Biochemist: The target is the ligand-binding protein SH3 from an Acidobacteriota bacterium: MQTPHRKVRIKLEHRIEYPDPIRVEAGERVNVGREDADSPGWKWCKAADGREGWVPVELLSGEGAEATVLQDYSARELEVRPGEEVIVEEARHDWLLVRNGEGKRGWIPAWNTEPL

The starting nanobody, numbered sequentially, is: QVQLVESGGGSVQAGGSLRLSCAASGYELEYFIFGWFRQAPGKEREGVAALSAKSGTPYYADSVKGRFTVSLDNAKNTVYLQMNSLKPEDTALYYCAARVYTRGFSLSESLFSYWGQGTQVTVSA

Predicted starting complex, target first:
Amino acid sequence: MQTPHRKVRIKLEHRIEYPDPIRVEAGERVNVGREDADSPGWKWCKAADGREGWVPVELLSGEGAEATVLQDYSARELEVRPGEEVIVEEARHDWLLVRNGEGKRGWIPAWNTEPL
Amino acid sequence: QVQLVESGGGSVQAGGSLRLSCAASGYELEYFIFGWFRQAPGKEREGVAALSAKSGTPYYADSVKGRFTVSLDNAKNTVYLQMNSLKPEDTALYYCAARVYTRGFSLSESLFSYWGQGTQVTVSA
């Protein structure tokens, strides 16, 4: 079992493009759209409530323009500044789900970070 | 810290061409998006073009698509804006800007953290 409390230091800032992105529960249907060529493994999805955001492909059941989401997921990102230290909770396709010292959680690019 | 210095502005007749340069210096530049913005007198600053340093993927505002080309020389850390078929309405102060790469970025100026001081482009009829 890997420890869930790996810390990393932020070397590059991350600014949030989509402050209210997709959030879904397991079993929800979503429309599946584009990929970003620089960020393989993520697809732009739209939920029934109109929220949109990047979803890891392994959480999408099937191939095509619609999919069932396989687990609860939030696309929320976290704003971070160089010098901050954050706890890594999850890693997917070069992005890290992290928690900061205020207890806030969100995704940041792995390349914005460096080992302690 | 990223520092950006624009050059290449000037005066040209409508239908002419200019090439702007933006010399970038700093750390981890390969993870940045470089954008060109412009501000005409009495108008809000608007995004014109951008380039991801990571992929080389360019982005353009509709008003300049087909006339302007953004490019990057990685060896010189210099971003270029080739402006062809210039019109009087292209007259503006042109800024180079940078932000750390993210997927699905927009040309919103509020999300670009580093800015040059600008270079003037004047297109006469």

Structural biologist: The structures, and whether a swap helps, harms or preserves binding, are computed rather than measured.

Biochemist: The first mutant combines R99K, R103I, S110N and S113A in CDR3. Binder R103 lies against target D36, S39, W42, W54 and W95 and salt-bridges E77. Binder R99, S110 and S113 bond to target E17, R15 and E13, respectively. What is the expected effect?

Structural biologist: It is expected to diminish binding, so the start remains our reference. I103 keeps the packing but not the salt bridge, and the other three only graze the target. The lost polar contacts probably share the blame.

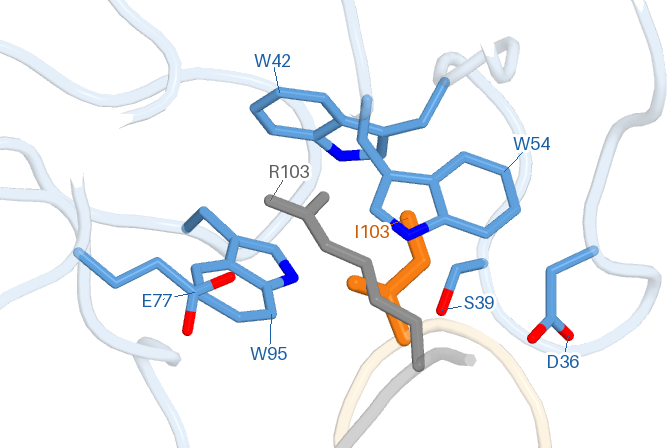
R103I beside target W42, W54, E77 and W95, with the old side chain gray, the new one orange and target residues blue. Only one of the repeated predictions is pictured each time, with dashes for its possible hydrogen bonds; some don't hold up in repeat predictions, and the text doesn't count them.

Biochemist: R103T with S113R alters the same contacts with the target's tryptophans, E77 and E13. Does it bind less well than the reference?

Structural biologist: Yes, far less well, by prediction. T103 hydrogen-bonds to target W95 but loses D36, W42 and E77. R113 pairs with target E13 but sits near R15, which may repel it.

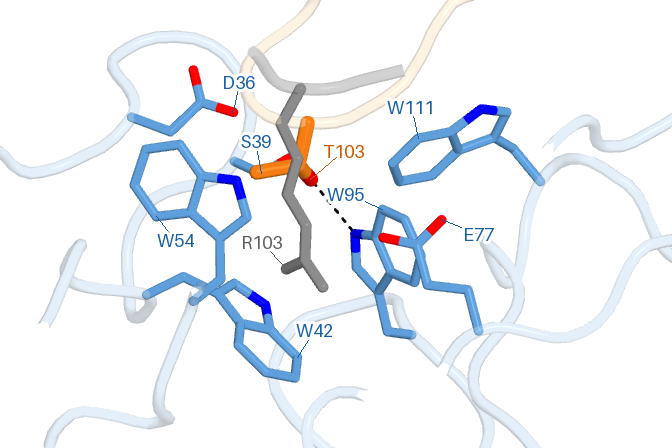
R103T among target D36, W42, W54, E77 and W95.

Biochemist: How does R103I with S113R fare, replacing those same contacts?

Structural biologist: It is predicted to fare far worse. I103 retains the packing and R113 salt-bridges target E13, but that apparently cannot offset losing the bonds to target E77 and Y18.

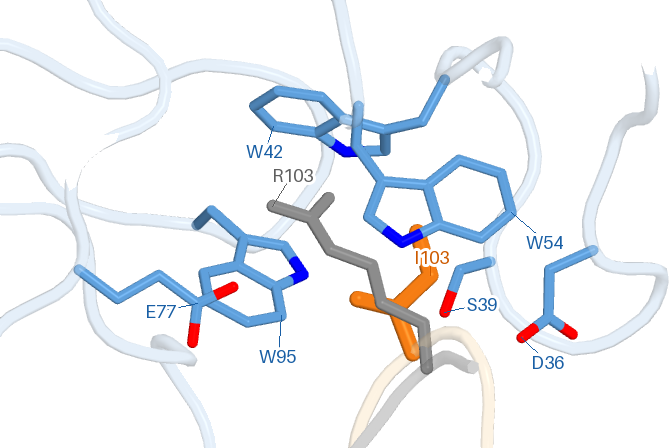
R103I among target W42, W54, E77 and W95.

Biochemist: Next come Y31F and R103L. Y31, in CDR1, rests on target L12 and W111, and R103 on the tryptophan cluster. Is affinity gained or lost?

Structural biologist: Predicted affinity is lost. Both replacements preserve the packing, but leucine cannot pair with target E77. Charge probably matters here, though Y31F's effect is not separated out.

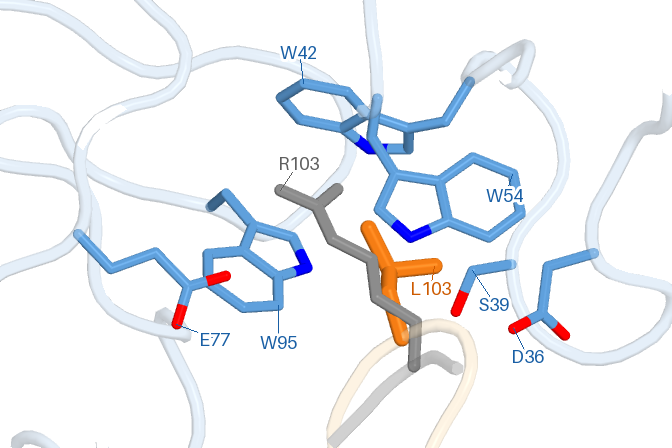
R103L beside target W42, W54, E77 and W95.

Biochemist: Binder E28 salt-bridges target K11 and touches L12, while binder T102 skims target H14, E17, E77 and W95. Is E28G with T102S neutral?

Structural biologist: No, it is computed to be detrimental. Serine stays in light contact, whereas glycine loses hold of the target, making it the likelier cause.

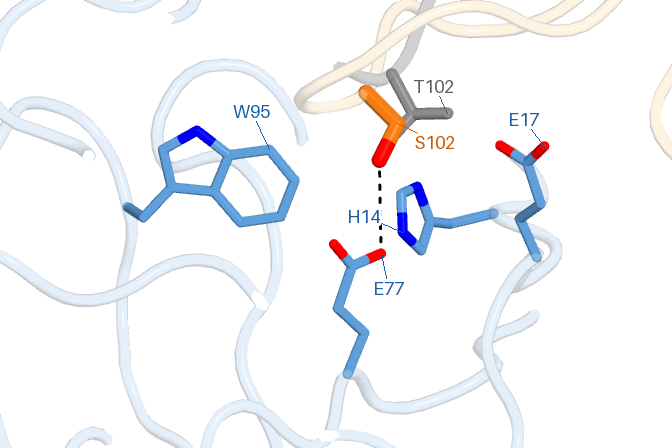
T102S near target H14, E17, E77 and W95.

Biochemist: S55, in CDR2, hydrogen-bonds to target D38, and binder Y114 has no lasting contact. Is binding better with S55D and Y114D?

Structural biologist: No, it is predicted to be far worse. Neither aspartate engages, and binder Y101 and R103 lose contacts with target D36. That acidic loop plausibly repels added negative charge.

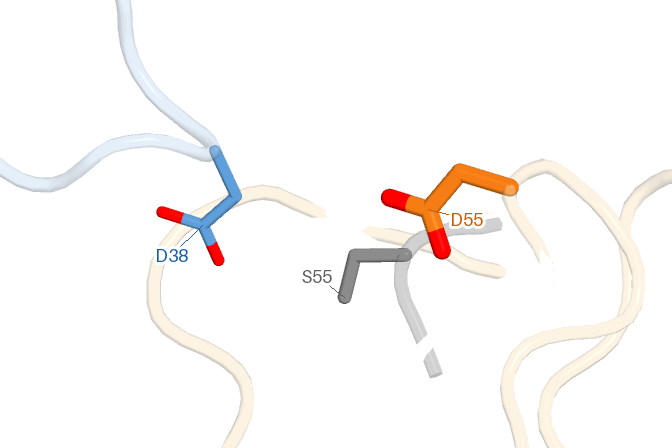
S55D beside target D38.

Biochemist: S52, also in CDR2, just brushes target D38. What should S52T do?

Structural biologist: It is expected to enhance binding, and becomes the reference. T52 hydrogen-bonds to D38, perhaps because its extra methyl group steadies the hydroxyl in a useful orientation.

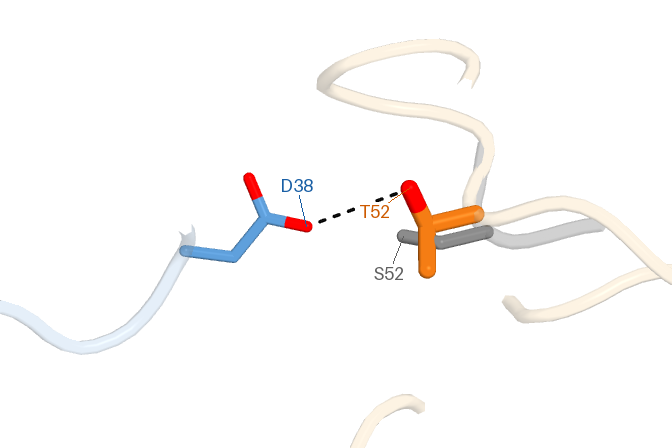
S52T beside target D38.

Biochemist: In this reference, the backbone of binder G104 bonds to target Y18 and D36. Does G104E bind less well?

Structural biologist: No, about as well in the prediction, so it is not kept. Glutamate salt-bridges target R34, touches W44 and hydrogen-bonds to W54. However, binder Y101 loses its bonds to target D36 and S39, so gains and losses may cancel.

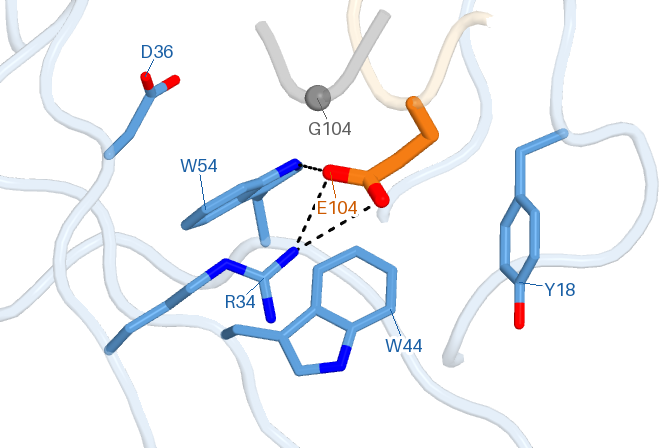
G104E among target Y18, R34, D36, W44 and W54.

Biochemist: How does G104E fare together with K54R, which replaces a CDR2 lysine lacking any steady contact?

Structural biologist: The pair is predicted to fare better, and both enter the reference. E104 again engages target R34, W44 and W54. R54 reaches target D38 and W111 and salt-bridges D94. Since G104E alone is neutral, arginine probably supplies the advantage, at least in this pairing.

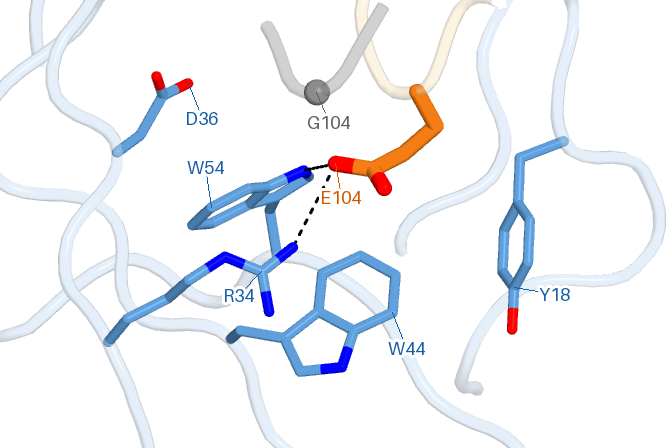
G104E beside target Y18, R34, W44 and W54.

Biochemist: Binder R99 pairs with target E17, and binder R103 now pairs with target D36 while lying against the tryptophans. Does R99L with R103Y gain or lose affinity?

Structural biologist: It loses a great deal of predicted affinity. No reliable bound arrangement emerges, so I cannot describe new contacts. Removing two salt bridges is a plausible cause.

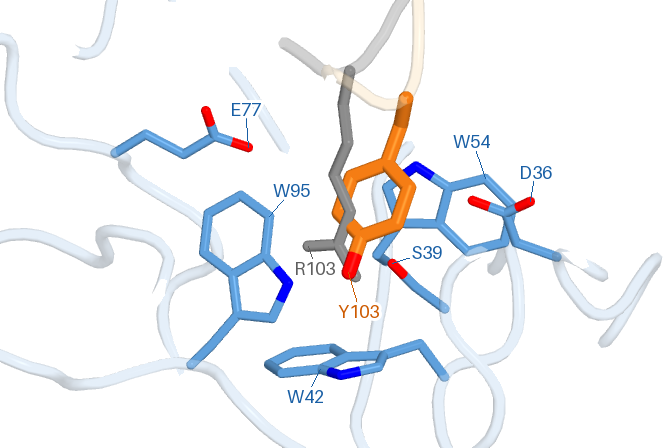
R103Y with target D36, W42, W54 and W95.

Biochemist: Consider S55M, T102S, F105W and L111R. S55 contacts target A37 and D38, and T102 target R15 and E17. F105 and L111 both graze target E17, and L111 also skims R15. Is the combination neutral?

Structural biologist: No, it is modelled as beneficial, and all four join the reference. M55 lies against target D38 and P40. R111 salt-bridges target E17 and bonds through its backbone to R15, despite their like charges. S102 keeps its bond to target R15, and W105 remains peripheral. Binder T57 gains a bond to target D38, while binder R54 loses its salt bridge. M55 and R111 look helpful, but neither is isolated.

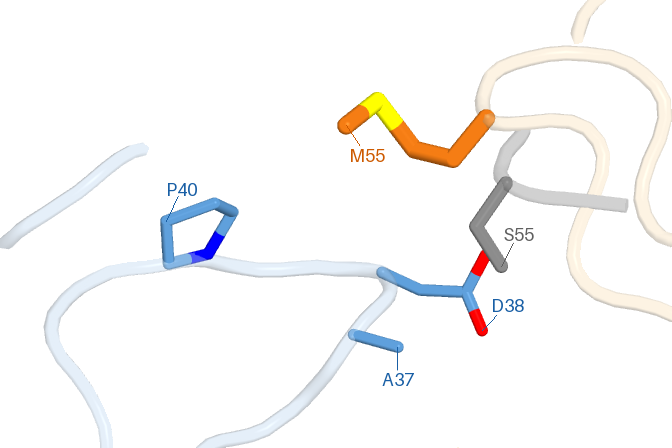
S55M beside target A37, D38 and P40.

Biochemist: T57K replaces that threonine bonded to target D38. Is binding better?

Structural biologist: No, it is predicted to be worse. Lysine finds no stable partner, and binder T52 also lets go of D38. A short hydroxyl side chain seems to fit better than a long, positive one.

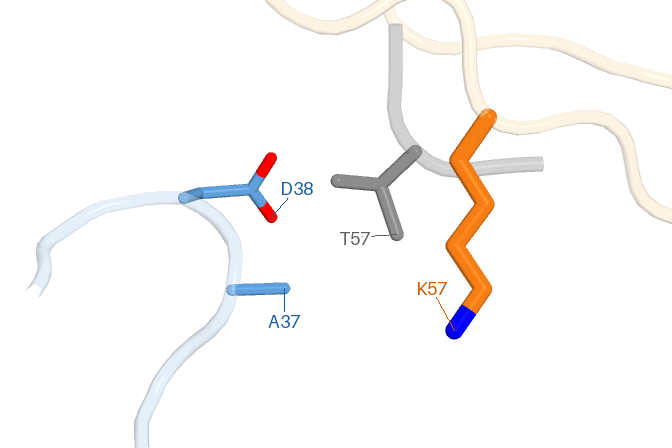
T57K near target A37 and D38.

Biochemist: Now take E28G, T57L, Y101V and W105F. On the target, their original partners are K11 and L12; D38; D38 and W111; and, faintly, E17, respectively. What effect is expected?

Structural biologist: Binding is expected to diminish greatly. The binder cannot be placed with confidence, so the cause is uncertain, though disturbing all three CDRs may remove too much support.

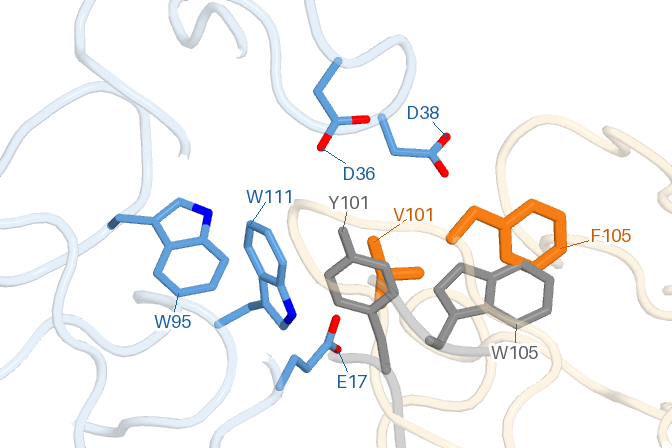
Y101V and W105F with target E17, D38 and W111.

Biochemist: Y101K alone replaces the ring resting on target D38 and W111. Does it bind less well than the reference?

Structural biologist: Yes, predicted binding is far weaker. K101 still contacts target W111 but leaves D38, and binder T52 and R54 lose their bonds to D38 too. The ring may hold that target loop in place for CDR2.

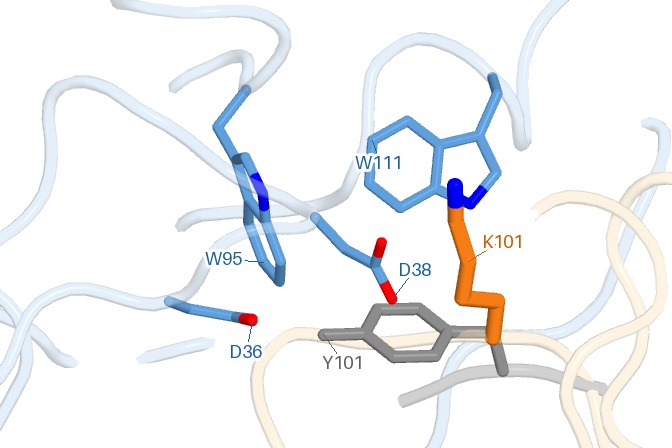
Y101K among target D36, D38, W95 and W111.

Biochemist: How does the mutant with E28G, T52S, R54K and R111K fare? E28 pairs with target K11, T52 and R54 bond to target D38, and R111 pairs with target E17.

Structural biologist: It fares far worse in the prediction. G28, S52 and K54 make no lasting contacts, and K111 bonds only to the backbone of target I16. Even conservative swaps apparently sacrifice useful geometry.

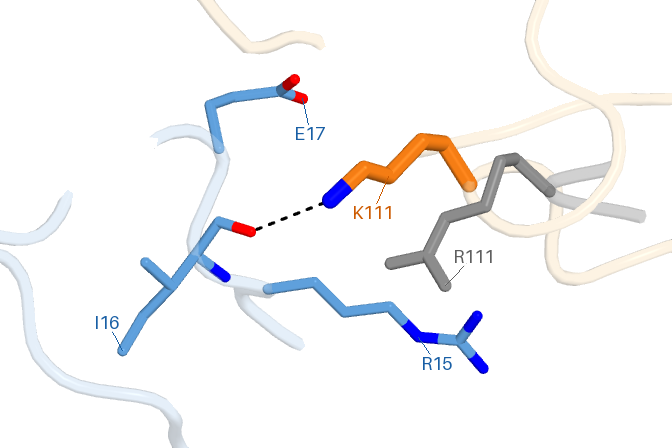
R111K beside target R15, I16 and E17.

Biochemist: Which design comes out best?

Structural biologist: The one carrying S52T, K54R, S55M, T102S, G104E, F105W and L111R. It has a confidently modelled interface and is predicted to bind far better than the start: QVQLVESGGGSVQAGGSLRLSCAASGYELEYFIFGWFRQAPGKEREGVAALTARMGTPYYADSVKGRFTVSLDNAKNTVYLQMNSLKPEDTALYYCAARVYSREWSLSESRFSYWGQGTQVTVSA

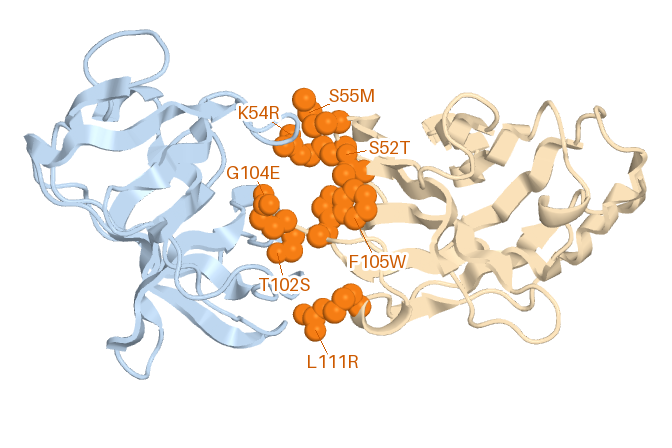
The final complex, with the target pale blue, the binder pale orange and side chains that differ from the start as orange spheres.

Biochemist: What does this target want from a binder?

Structural biologist: The predictions favor surrounding target D38 with binder threonines at 52 and 57, arginine at 54 and tyrosine at 101. Single swaps give the clearest support for T52, T57 and Y101.

They also favor binder R103, which both packs against the target's tryptophans and pairs with a nearby acid; binder R99 and R111 facing target E17; and binder E28 facing target K11. These preferences rest on combined swaps. Binder M55 and E104 add contacts, without evidence of a benefit on their own.

They disfavor mutants that strip the charge from binder position 103, put glycine at 28, add aspartates at 55 and 114 together, or place lysine at 57 or 101. Even beside an acidic loop, positive charge appears useful only where the side chain fits.